# Designing an antibody Fv against a ubiquinone-binding protein from Hahellaceae

Target sequence: MRTPMQMFELVNDVEAYPKFLPWCRQVAVLSAGERAMTASLTVGKGRVLHSFTTRNTLSPHESIHMQLVDGPLSRLQGTWQFKPLGAEGCRVTLSLDYGLSGRLSSFAAEPLLQSMAGEVMDAFIKRAGELY

Starting heavy (HC) and light (LC) variable domains, each numbered sequentially: VH: QVQLTESGPGLVAPSQSLSITCTVSGFSLTDYLVHWVRQPPGKGLEWLVVILSNGKTYYNSALKSRLSISKDNSKSQVFLKMNSLQTDDTAMYYCARLDVEGYWGQGTTLTVSS VL: DIELTQSPATLSVTPGDSVSLSCRASQSIVTLLHWYQQKSHESPRLLIKYAKRLESGIPSRFSGSGSGTDFTLSINSVETEDFGMYFCQQNAQYPFTFGGGTKLEIK

Backbone model:
Amino acid sequence: MRTPMQMFELVNDVEAYPKFLPWCRQVAVLSAGERAMTASLTVGKGRVLHSFTTRNTLSPHESIHMQLVDGPLSRLQGTWQFKPLGAEGCRVTLSLDYGLSGRLSSFAAEPLLQSMAGEVMDAFIKRAGELY
Amino acid sequence: QVQLTESGPGLVAPSQSLSITCTVSGFSLTDYLVHWVRQPPGKGLEWLVVILSNGKTYYNSALKSRLSISKDNSKSQVFLKMNSLQTDDTAMYYCARLDVEGYWGQGTTLTVSS
Amino acid sequence: DIELTQSPATLSVTPGDSVSLSCRASQSIVTLLHWYQQKSHESPRLLIKYAKRLESGIPSRFSGSGSGTDFTLSINSVETEDFGMYFCQQNAQYPFTFGGGTKLEIK
């Protein structure tokens, strides 16, 4: 069982992602504060790599809203929510909403994005077991 | 409007330490990172160091043993310190935001000479 | 560390010429490559971000291309105000790095 604070901190520690997300090759934090963060992620499987830069709006221990600054999509929004489950547990959800551009890079990025979305919750749950 | 302004000693003797201050306005240091970059005369730009909100610090790999960085969010100031100065540390020193916007200070010249 | 190699070191041209400046990364940075202009006695000025996005207020004669490891800054019909230094910069991973620069000078 993990608290909303523990799960929020795990998800917000984007620099740790390459340690446990095999599709995440590198991360750079470009700005960071209590309520906001901008980071660039280099992601891929095999030799095909994509970069996503997002501006994240943080509600500490409650939610993270991600909005695309630059990447191979016409738009991307994501929301992590961390809701208490009893005294010491947490329900974590991730919602993604994105649009494709007509560019080749957008078509190449969509299968990776879908694969990431299907795998990400299990990876963070496993990581939480390793840390807490 | 976003502004960054460097202030430093101008002239320093070899083996001494550098202290340079970046004062910012138009944004909060709790929201944005300020990087240090230098440029020796007639040469290119060399990235030096940044401090994140959680205190984590990234350094130029070649200079890491001589660099430190700190900030005071309430004074809107970022501080660069470099130890064991040599003449090849003579450069223009800039503070800059290297996020999705390219805001730079005017720079302050450091000369390291006897 | 990611090394950025710019070529040529110097490019001598006449106003009206079109030119291309090269930046190569030692490993893929995808599109996390940015171009700066620096005129004599001035601070760097951001021209292009994310390899090809023109910064607001920059003339349309500037353009960028490339991804992965090979990047190009192009200036269509160089004007007298364009002479100076050009640097590429990566923010794909720390430490951030700059290329060594290309000097664009009048022939």
């Amino acid at each position: 069982m993990r608290t909303p604070m523990q799960m929020f901190e795990l998800v917000n520690d984007v620099e740790a992602y390459p340690k446990f997300l095999p599709w995440c090759r590198q991360v750079a934090v470009l700005s960071a504060g209590e309520r906001a963060m901008t980071a660039s992620l280099t992601v891929g499987k095999g030799r095909v790599l994509h970069s996503f830069t997002t501006r994240n709006t943080l509600s500490p221990h409650e939610s993270i809203h991600m909005q695309l600054v630059d990447g191979p999509l016409s738009r991307l929004q994501g929301t992590w929510q961390f809701k208490p489950l009893g005294a010491e547990g947490c329900r974590v959800t991730l919602s993604l909403d994105y649009g494709l551009s007509g560019r080749l890079s957008s078509f190449a990025a969509e299968p990776l994005l879908q694969s990431m979305a299907g795998e990400v919750m299990d990876a963070f749950i496993k990581r939480a077991g390793e840390l807490y | 409007q976003v502004q960054l302004t460097e202030s430093g000693p101008g002239l320093v003797a070899p083996s001494q330490s550098l202290s340079i201050t970046c004062t910012v306005s138009g944004f909060s240091l709790t929201d944005y990172l300020v990087h240090w970059v230098r440029q020796p005369p007639g040469k290119g730009l060399e990235w030096l160091v940044v401090i994140l909100s959680n205190g984590k610090t990234y350094y130029n790999s070649a200079l890491k043993s001589r660099l430190s960085i700190s900030k005071d969010n309430s004074k809107s100031q970022v501080f660069l310190k470099m130890n064991s100065l040599q003449t090849d540390d003579t450069a223009m020193y800039y503070c800059a935001r290297l996020d999705v916007e390219g805001y730079w200070g005017q720079g302050t010249t450091l000369t390291v000479s006897s | 560390d990611i090394e950025l190699t710019q070529s040529p070191a110097t490019l001598s041209v006449t106003p009206g010429d079109s030119v291309s400046l090269s930046c190569r990364a030692s490993q893929s940075i995808v599109t996390l490559l940015h171009w700066y202009q620096q005129k004599s006695h001035e601070s760097p000025r951001l021209l292009i971000k994310y390899a090809k996005r023109l910064e607001s207020g920059i003339p349309s004669r500037f353009s960028g291309s490339g991804s992965g490891t090979d990047f190009t800054l192009s200036i269509n019909s160089v004007e007298t105000e364009d002479f100076g230094m050009y640097f590429c910069q990566q923010n794909a991973q720390y430490p951030f790095t700059f290329g060594g620069g290309t000097k664009l000078e009048i022939k």

Nothing here rests on a binding measurement: every structure and every effect is a computed prediction.

## Lysine in place of LC Tyr50

LC Tyr50, in CDR-L2, rests against the target's Thr53 and Asp70. What happens with lysine here, a positive charge near that aspartate?

Prediction: The variant is predicted to bind far more weakly, and the starting sequence remains the working design. No reliable binding arrangement emerges. A flexible lysine probably cannot replace the broad surface that the ring lays against the target's strands.

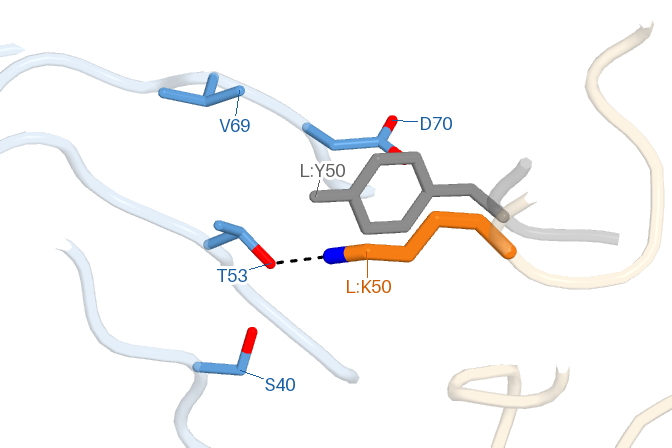
Lysine in place of LC Tyr50 near target Ser40, Thr53, Val69 and Asp70, with the old side chain gray, the new one orange and target residues blue. Only one of the repeated predictions is pictured each time, with dashes for its possible hydrogen bonds; the description keeps to bonds found in a majority of the models.

## Tyrosine in place of HC Lys56

HC Lys56, in CDR-H2, only grazes Glu15, on a target helix. Would tyrosine, neutral but able to donate a hydrogen bond, serve better?

Prediction: Computed binding is much weaker, so lysine stays. The variant's position on the target is uncertain. Lysine's charge may help near the glutamate even without close contact, though so light a touch hardly explains so large a loss.

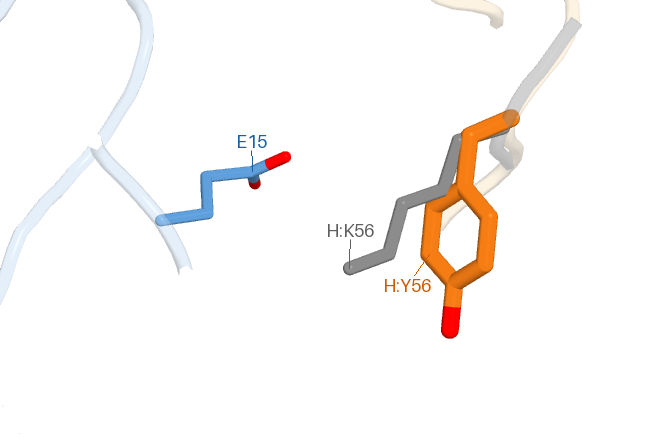
Tyrosine in place of HC Lys56 near target Glu15, with the variant laid onto the earlier design's pose.

## Arginine in place of LC Tyr50

Arginine combines a positive charge with a flat end group that can stack somewhat like a ring. Can it take over from LC Tyr50 against target Thr53 and Asp70?

Prediction: This variant is also expected to bind far more weakly and is dropped. It settles into no dependable pose. As with lysine, the chance of pairing with the aspartate seems poor compensation for the ring.

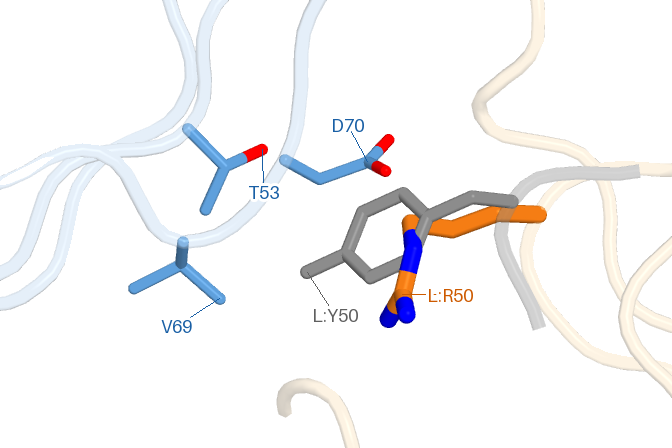
Arginine in place of LC Tyr50, beside target Thr53, Val69 and Asp70.

## Histidines in place of HC Lys56 and LC Gln27

HC Lys56 brushes target Glu15, and LC Gln27, in CDR-L1, brushes target Gln26. How does the antibody fare with histidine at both margins?

Prediction: It is predicted to bind much more weakly, and neither substitution is kept. HC His56 and HC Asn54 both gain hydrogen bonds to target Glu15, but LC His27 has no lasting contact, and HC Ser53 stops packing on target Ala32. Losing lysine's charge could matter, since histidine is mostly neutral, but the two effects cannot be separated. New hydrogen bonds need not make a better design.

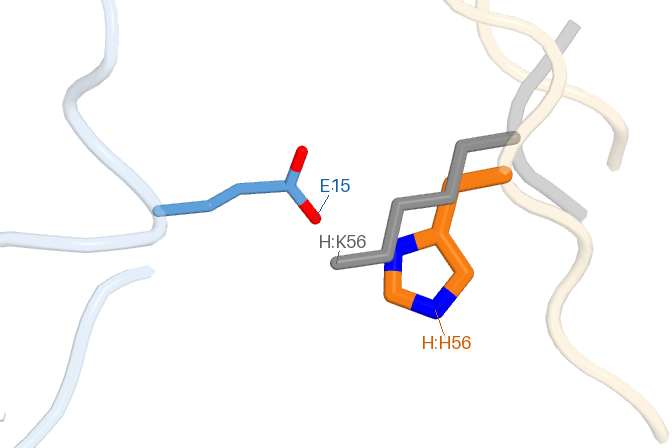
Histidine in place of HC Lys56, beside target Glu15.

## Proline in place of HC Tyr32

HC Tyr32, in CDR-H1, lightly touches target Ser31, Ala32 and Arg55. What follows from putting a small, rigid proline here?

Prediction: The variant is predicted to bind more tightly and becomes the working design. Proline still skims target Ser31 and Ala32, while the neighboring HC Asp31 gains a salt bridge to target Arg55. The benefit may be indirect, with proline shaping the loop or making room for that pairing in this particular design.

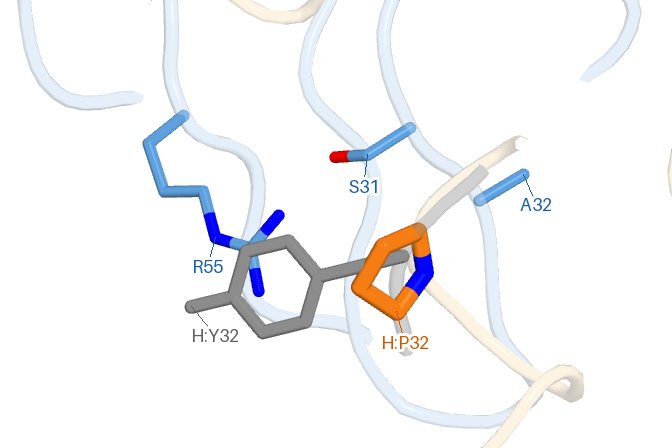
Proline in place of HC Tyr32, with target Ser31, Ala32 and Arg55.

## Glutamine in place of HC Leu33, aspartate in place of LC Ser28

HC Leu33, in CDR-H1, packs against target Leu30 and Ser31, while LC Ser28, in CDR-L1, has only glancing contact with target Gln26 and Leu49. What if they become glutamine and aspartate, respectively?

Prediction: Modelled binding is far weaker, and both are discarded. The complex cannot be placed with confidence. A polar amide may suit the target's leucine poorly, but the added negative charge could also be responsible.

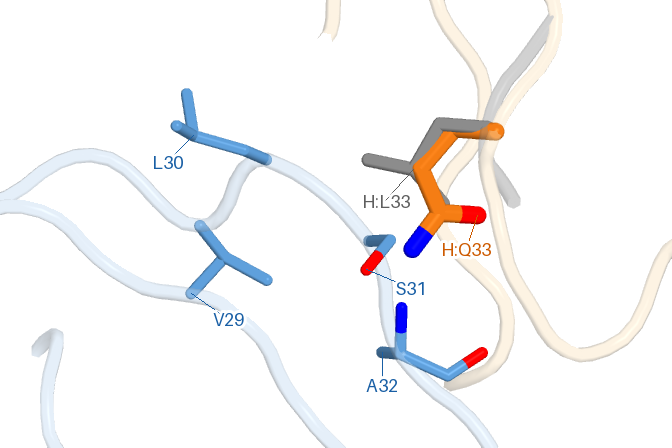
Glutamine in place of HC Leu33, laid onto the earlier pose beside target Val29, Leu30, Ser31 and Ala32.

## Leucine in place of LC Thr31, valine in place of LC Ala92

LC Thr31, in CDR-L1, hydrogen-bonds to target Ser51. LC Ala92, in CDR-L3, skims target Gln26, Val27 and Ala28. How do leucine and valine, both larger and nonpolar, fare in these respective places?

Prediction: The pair is expected to bind much more weakly, leaving the working design unchanged. No convincing pose is found. Leucine lacks threonine's hydrogen-bonding hydroxyl, and branched valine may crowd the target strand; either or both could be at fault.

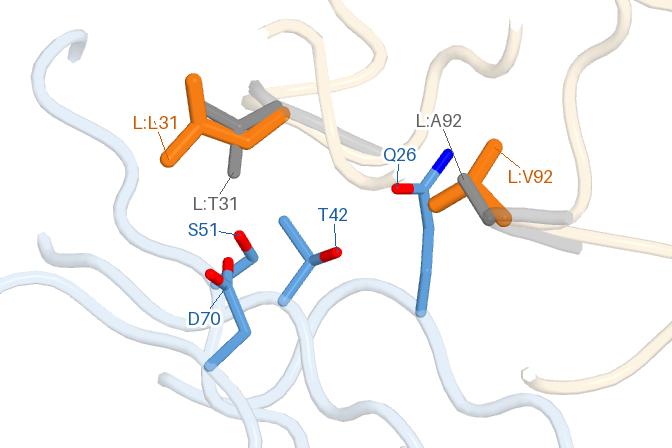
Valine in place of LC Ala92 and leucine in place of LC Thr31, laid onto the earlier pose with target Gln26, Thr42, Ser51 and Asp70.

## Tryptophan in place of LC Leu32, glutamate in place of LC Tyr50

LC Leu32, in CDR-L1, lies against target Ser40 and Ser51, and LC Tyr50 now covers target Val69 as well as Thr53 and Asp70. What comes of tryptophan at the first position and glutamate at the second?

Prediction: Predicted binding is again far weaker, so neither is carried forward. The variant's placement is unresolved. Glutamate removes the ring and could repel target Asp70, while tryptophan may be too bulky, though its own effect is unknown.

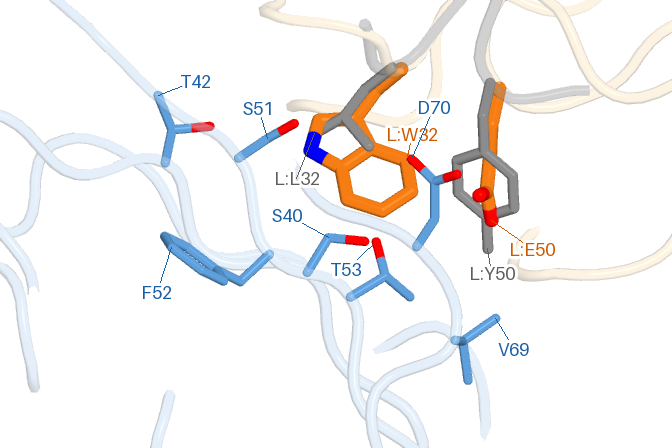
Tryptophan in place of LC Leu32 and glutamate in place of LC Tyr50, laid onto the earlier pose near target Ser40, Ser51, Thr53, Val69 and Asp70.

## Arginines in place of HC Tyr58 and LC Tyr50

HC Tyr58, in CDR-H2, hydrogen-bonds to target Glu15, and LC Tyr50 sits on target Thr53, Val69 and Asp70. With an acid near each, what do two arginines do?

Prediction: This variant is predicted to bind far more weakly and is set aside. It yields no trustworthy model of the complex. Arginine at LC position 50 already produced a large predicted loss alone, so little can be learned about HC position 58.

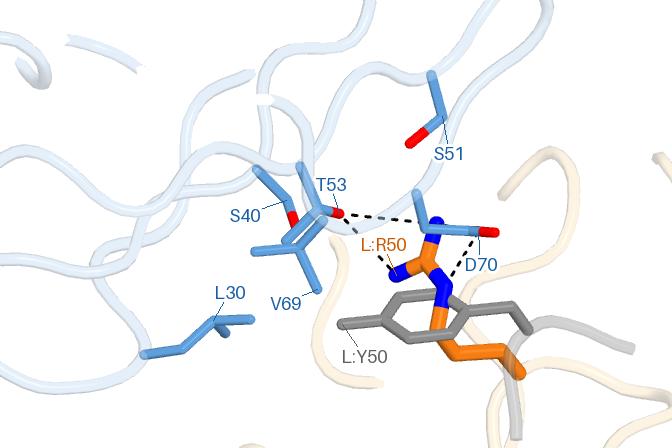
Arginine in place of LC Tyr50, with target Leu30, Ser40, Ser51, Thr53, Val69 and Asp70.

## Isoleucine in place of LC Tyr50

Isoleucine offers an uncharged, hydrophobic side chain. Is that enough where LC Tyr50 meets target Thr53, Val69 and Asp70?

Prediction: Much weaker binding is predicted, and tyrosine stays. How the variant would dock is unclear. Unwelcome charge therefore cannot be the whole explanation at this position; tyrosine's shape or hydroxyl probably matters.

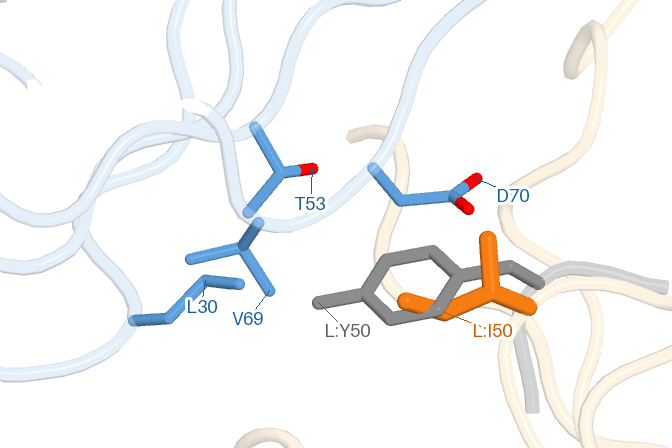
Isoleucine in place of LC Tyr50, near target Leu30, Thr53, Val69 and Asp70.

## Phenylalanine in place of HC Leu33

HC Leu33 leans on target Leu30 and Ser31. What does phenylalanine, also nonpolar but larger and flatter, do here?

Prediction: Tighter binding is predicted, and HC Phe33 joins Pro32 in the working design. The ring spreads along target Val29, Leu30, Ser31 and Ala32. Broader coverage of this largely nonpolar strand probably outweighs the accompanying loss of the salt bridge between HC Asp31 and target Arg55.

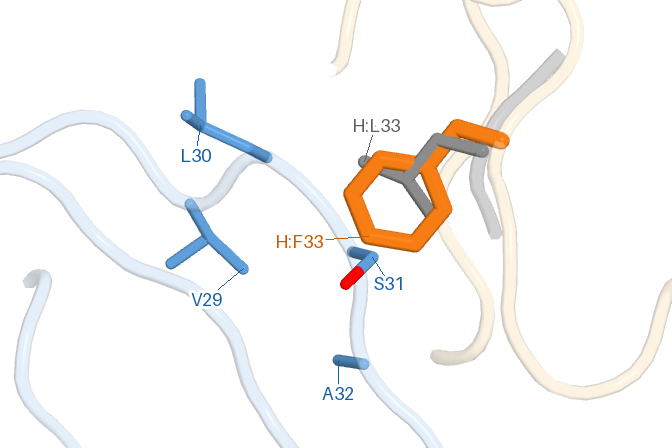
Phenylalanine in place of HC Leu33, along target Val29, Leu30, Ser31 and Ala32.

## Asparagine in place of HC Asp99

HC Asp99, in CDR-H3, packs against target Leu30. Beside a nonpolar residue, how does asparagine, similar in shape but uncharged, compare?

Prediction: The variant is computed to bind far more weakly, so aspartate is retained. Asparagine still packs on target Leu30, and the contacts leave the loss unexplained. The carboxylate might help hold the antibody's own loop in shape.

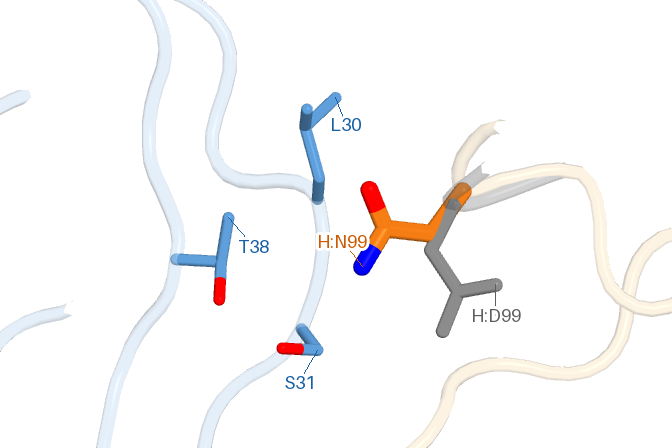
Asparagine in place of HC Asp99, near target Leu30, Ser31 and Thr38.

## Leucine in place of LC Tyr50

Leucine branches farther from the backbone than isoleucine does. Can it fill the space LC Tyr50 occupies against target Thr53, Val69 and Asp70?

Prediction: It too is expected to bind much more weakly and is not adopted. No well-defined complex results. Neither aliphatic side chain seems able to reproduce tyrosine's flat face and reach.

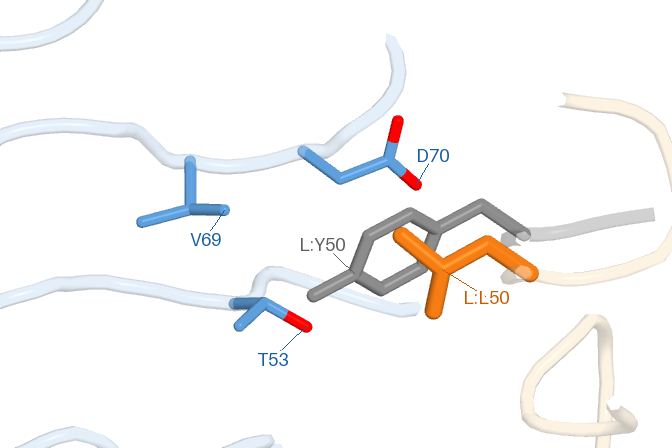
Leucine in place of LC Tyr50, beside target Thr53, Val69 and Asp70.

## Tyrosine in place of HC Pro32, arginine in place of HC Leu52

HC Pro32 now just grazes target Ser31, and HC Leu52, in CDR-H2, makes faint contact with target Glu15. What happens when the original tyrosine returns at position 32 and arginine enters at 52?

Prediction: The variant is predicted to bind more tightly, and both substitutions enter the working design. HC Arg52 forms a salt bridge with target Glu15, and HC Tyr32 packs on target Ser31. HC Val100 gains packing on target Val69, and LC Ala92 a backbone hydrogen bond to target Gln26.

Meanwhile, HC Tyr58 loses its hydrogen bond to target Glu15, LC Tyr94 loses its bond to the backbone of target Val29, and LC Phe96 no longer packs on target Leu30. The new charge pair is a plausible contributor, but neither substitution is tested alone in this background.

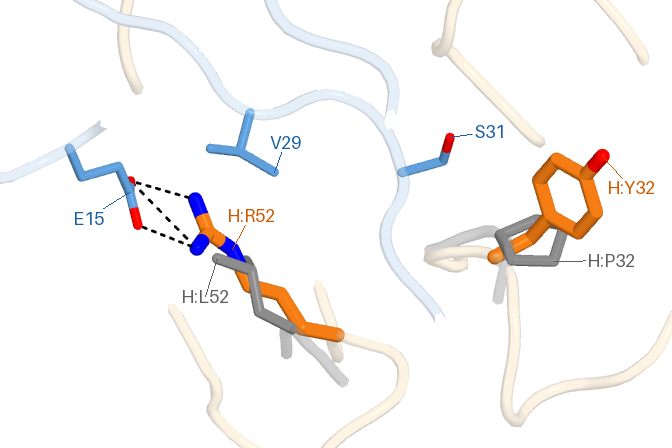
Tyrosine in place of HC Pro32 and arginine in place of HC Leu52, with target Glu15, Val29 and Ser31.

## The resulting design

Best design overall: VH: QVQLTESGPGLVAPSQSLSITCTVSGFSLTDYFVHWVRQPPGKGLEWLVVIRSNGKTYYNSALKSRLSISKDNSKSQVFLKMNSLQTDDTAMYYCARLDVEGYWGQGTTLTVSS VL: DIELTQSPATLSVTPGDSVSLSCRASQSIVTLLHWYQQKSHESPRLLIKYAKRLESGIPSRFSGSGSGTDFTLSINSVETEDFGMYFCQQNAQYPFTFGGGTKLEIK

It differs from the start only by HC Phe33 and HC Arg52. Its interface is modelled with confidence, and it is predicted to bind far more tightly than the starting antibody.

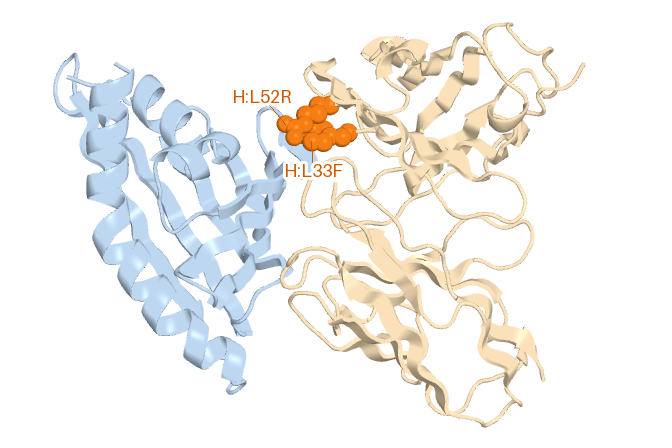
The whole final complex, with the target pale blue, the binder pale orange and side chains that differ from the start as orange spheres.

## What this target wants from a binder

The predictions favor an aromatic ring at HC position 33, covering the target strand from Val29 to Ala32, and tyrosine at LC position 50, over target Thr53, Val69 and Asp70. They also favor keeping HC Asp99 against target Leu30. Near target Glu15 they lean toward positive charge, with HC Arg52 added and HC Lys56 retained, although arginine's share of the gain is uncertain. HC position 32 can accommodate proline or tyrosine, depending perhaps on its neighbors.

In the final model, LC Val30 and Leu32 supply compact nonpolar packing around target Ser51, which hydrogen-bonds to LC Thr31. LC Arg53 pairs with target Asp70, and HC Asp31 and Ser53 hydrogen-bond to the backbone of target Ala32. None of these positions is varied alone.

The predictions argue against charged or aliphatic replacements for LC Tyr50, asparagine at HC position 99 and tyrosine at HC position 56. Paired substitutions suggest, less firmly, avoiding a polar side chain at HC position 33 and extra bulk at LC positions 31, 32 and 92.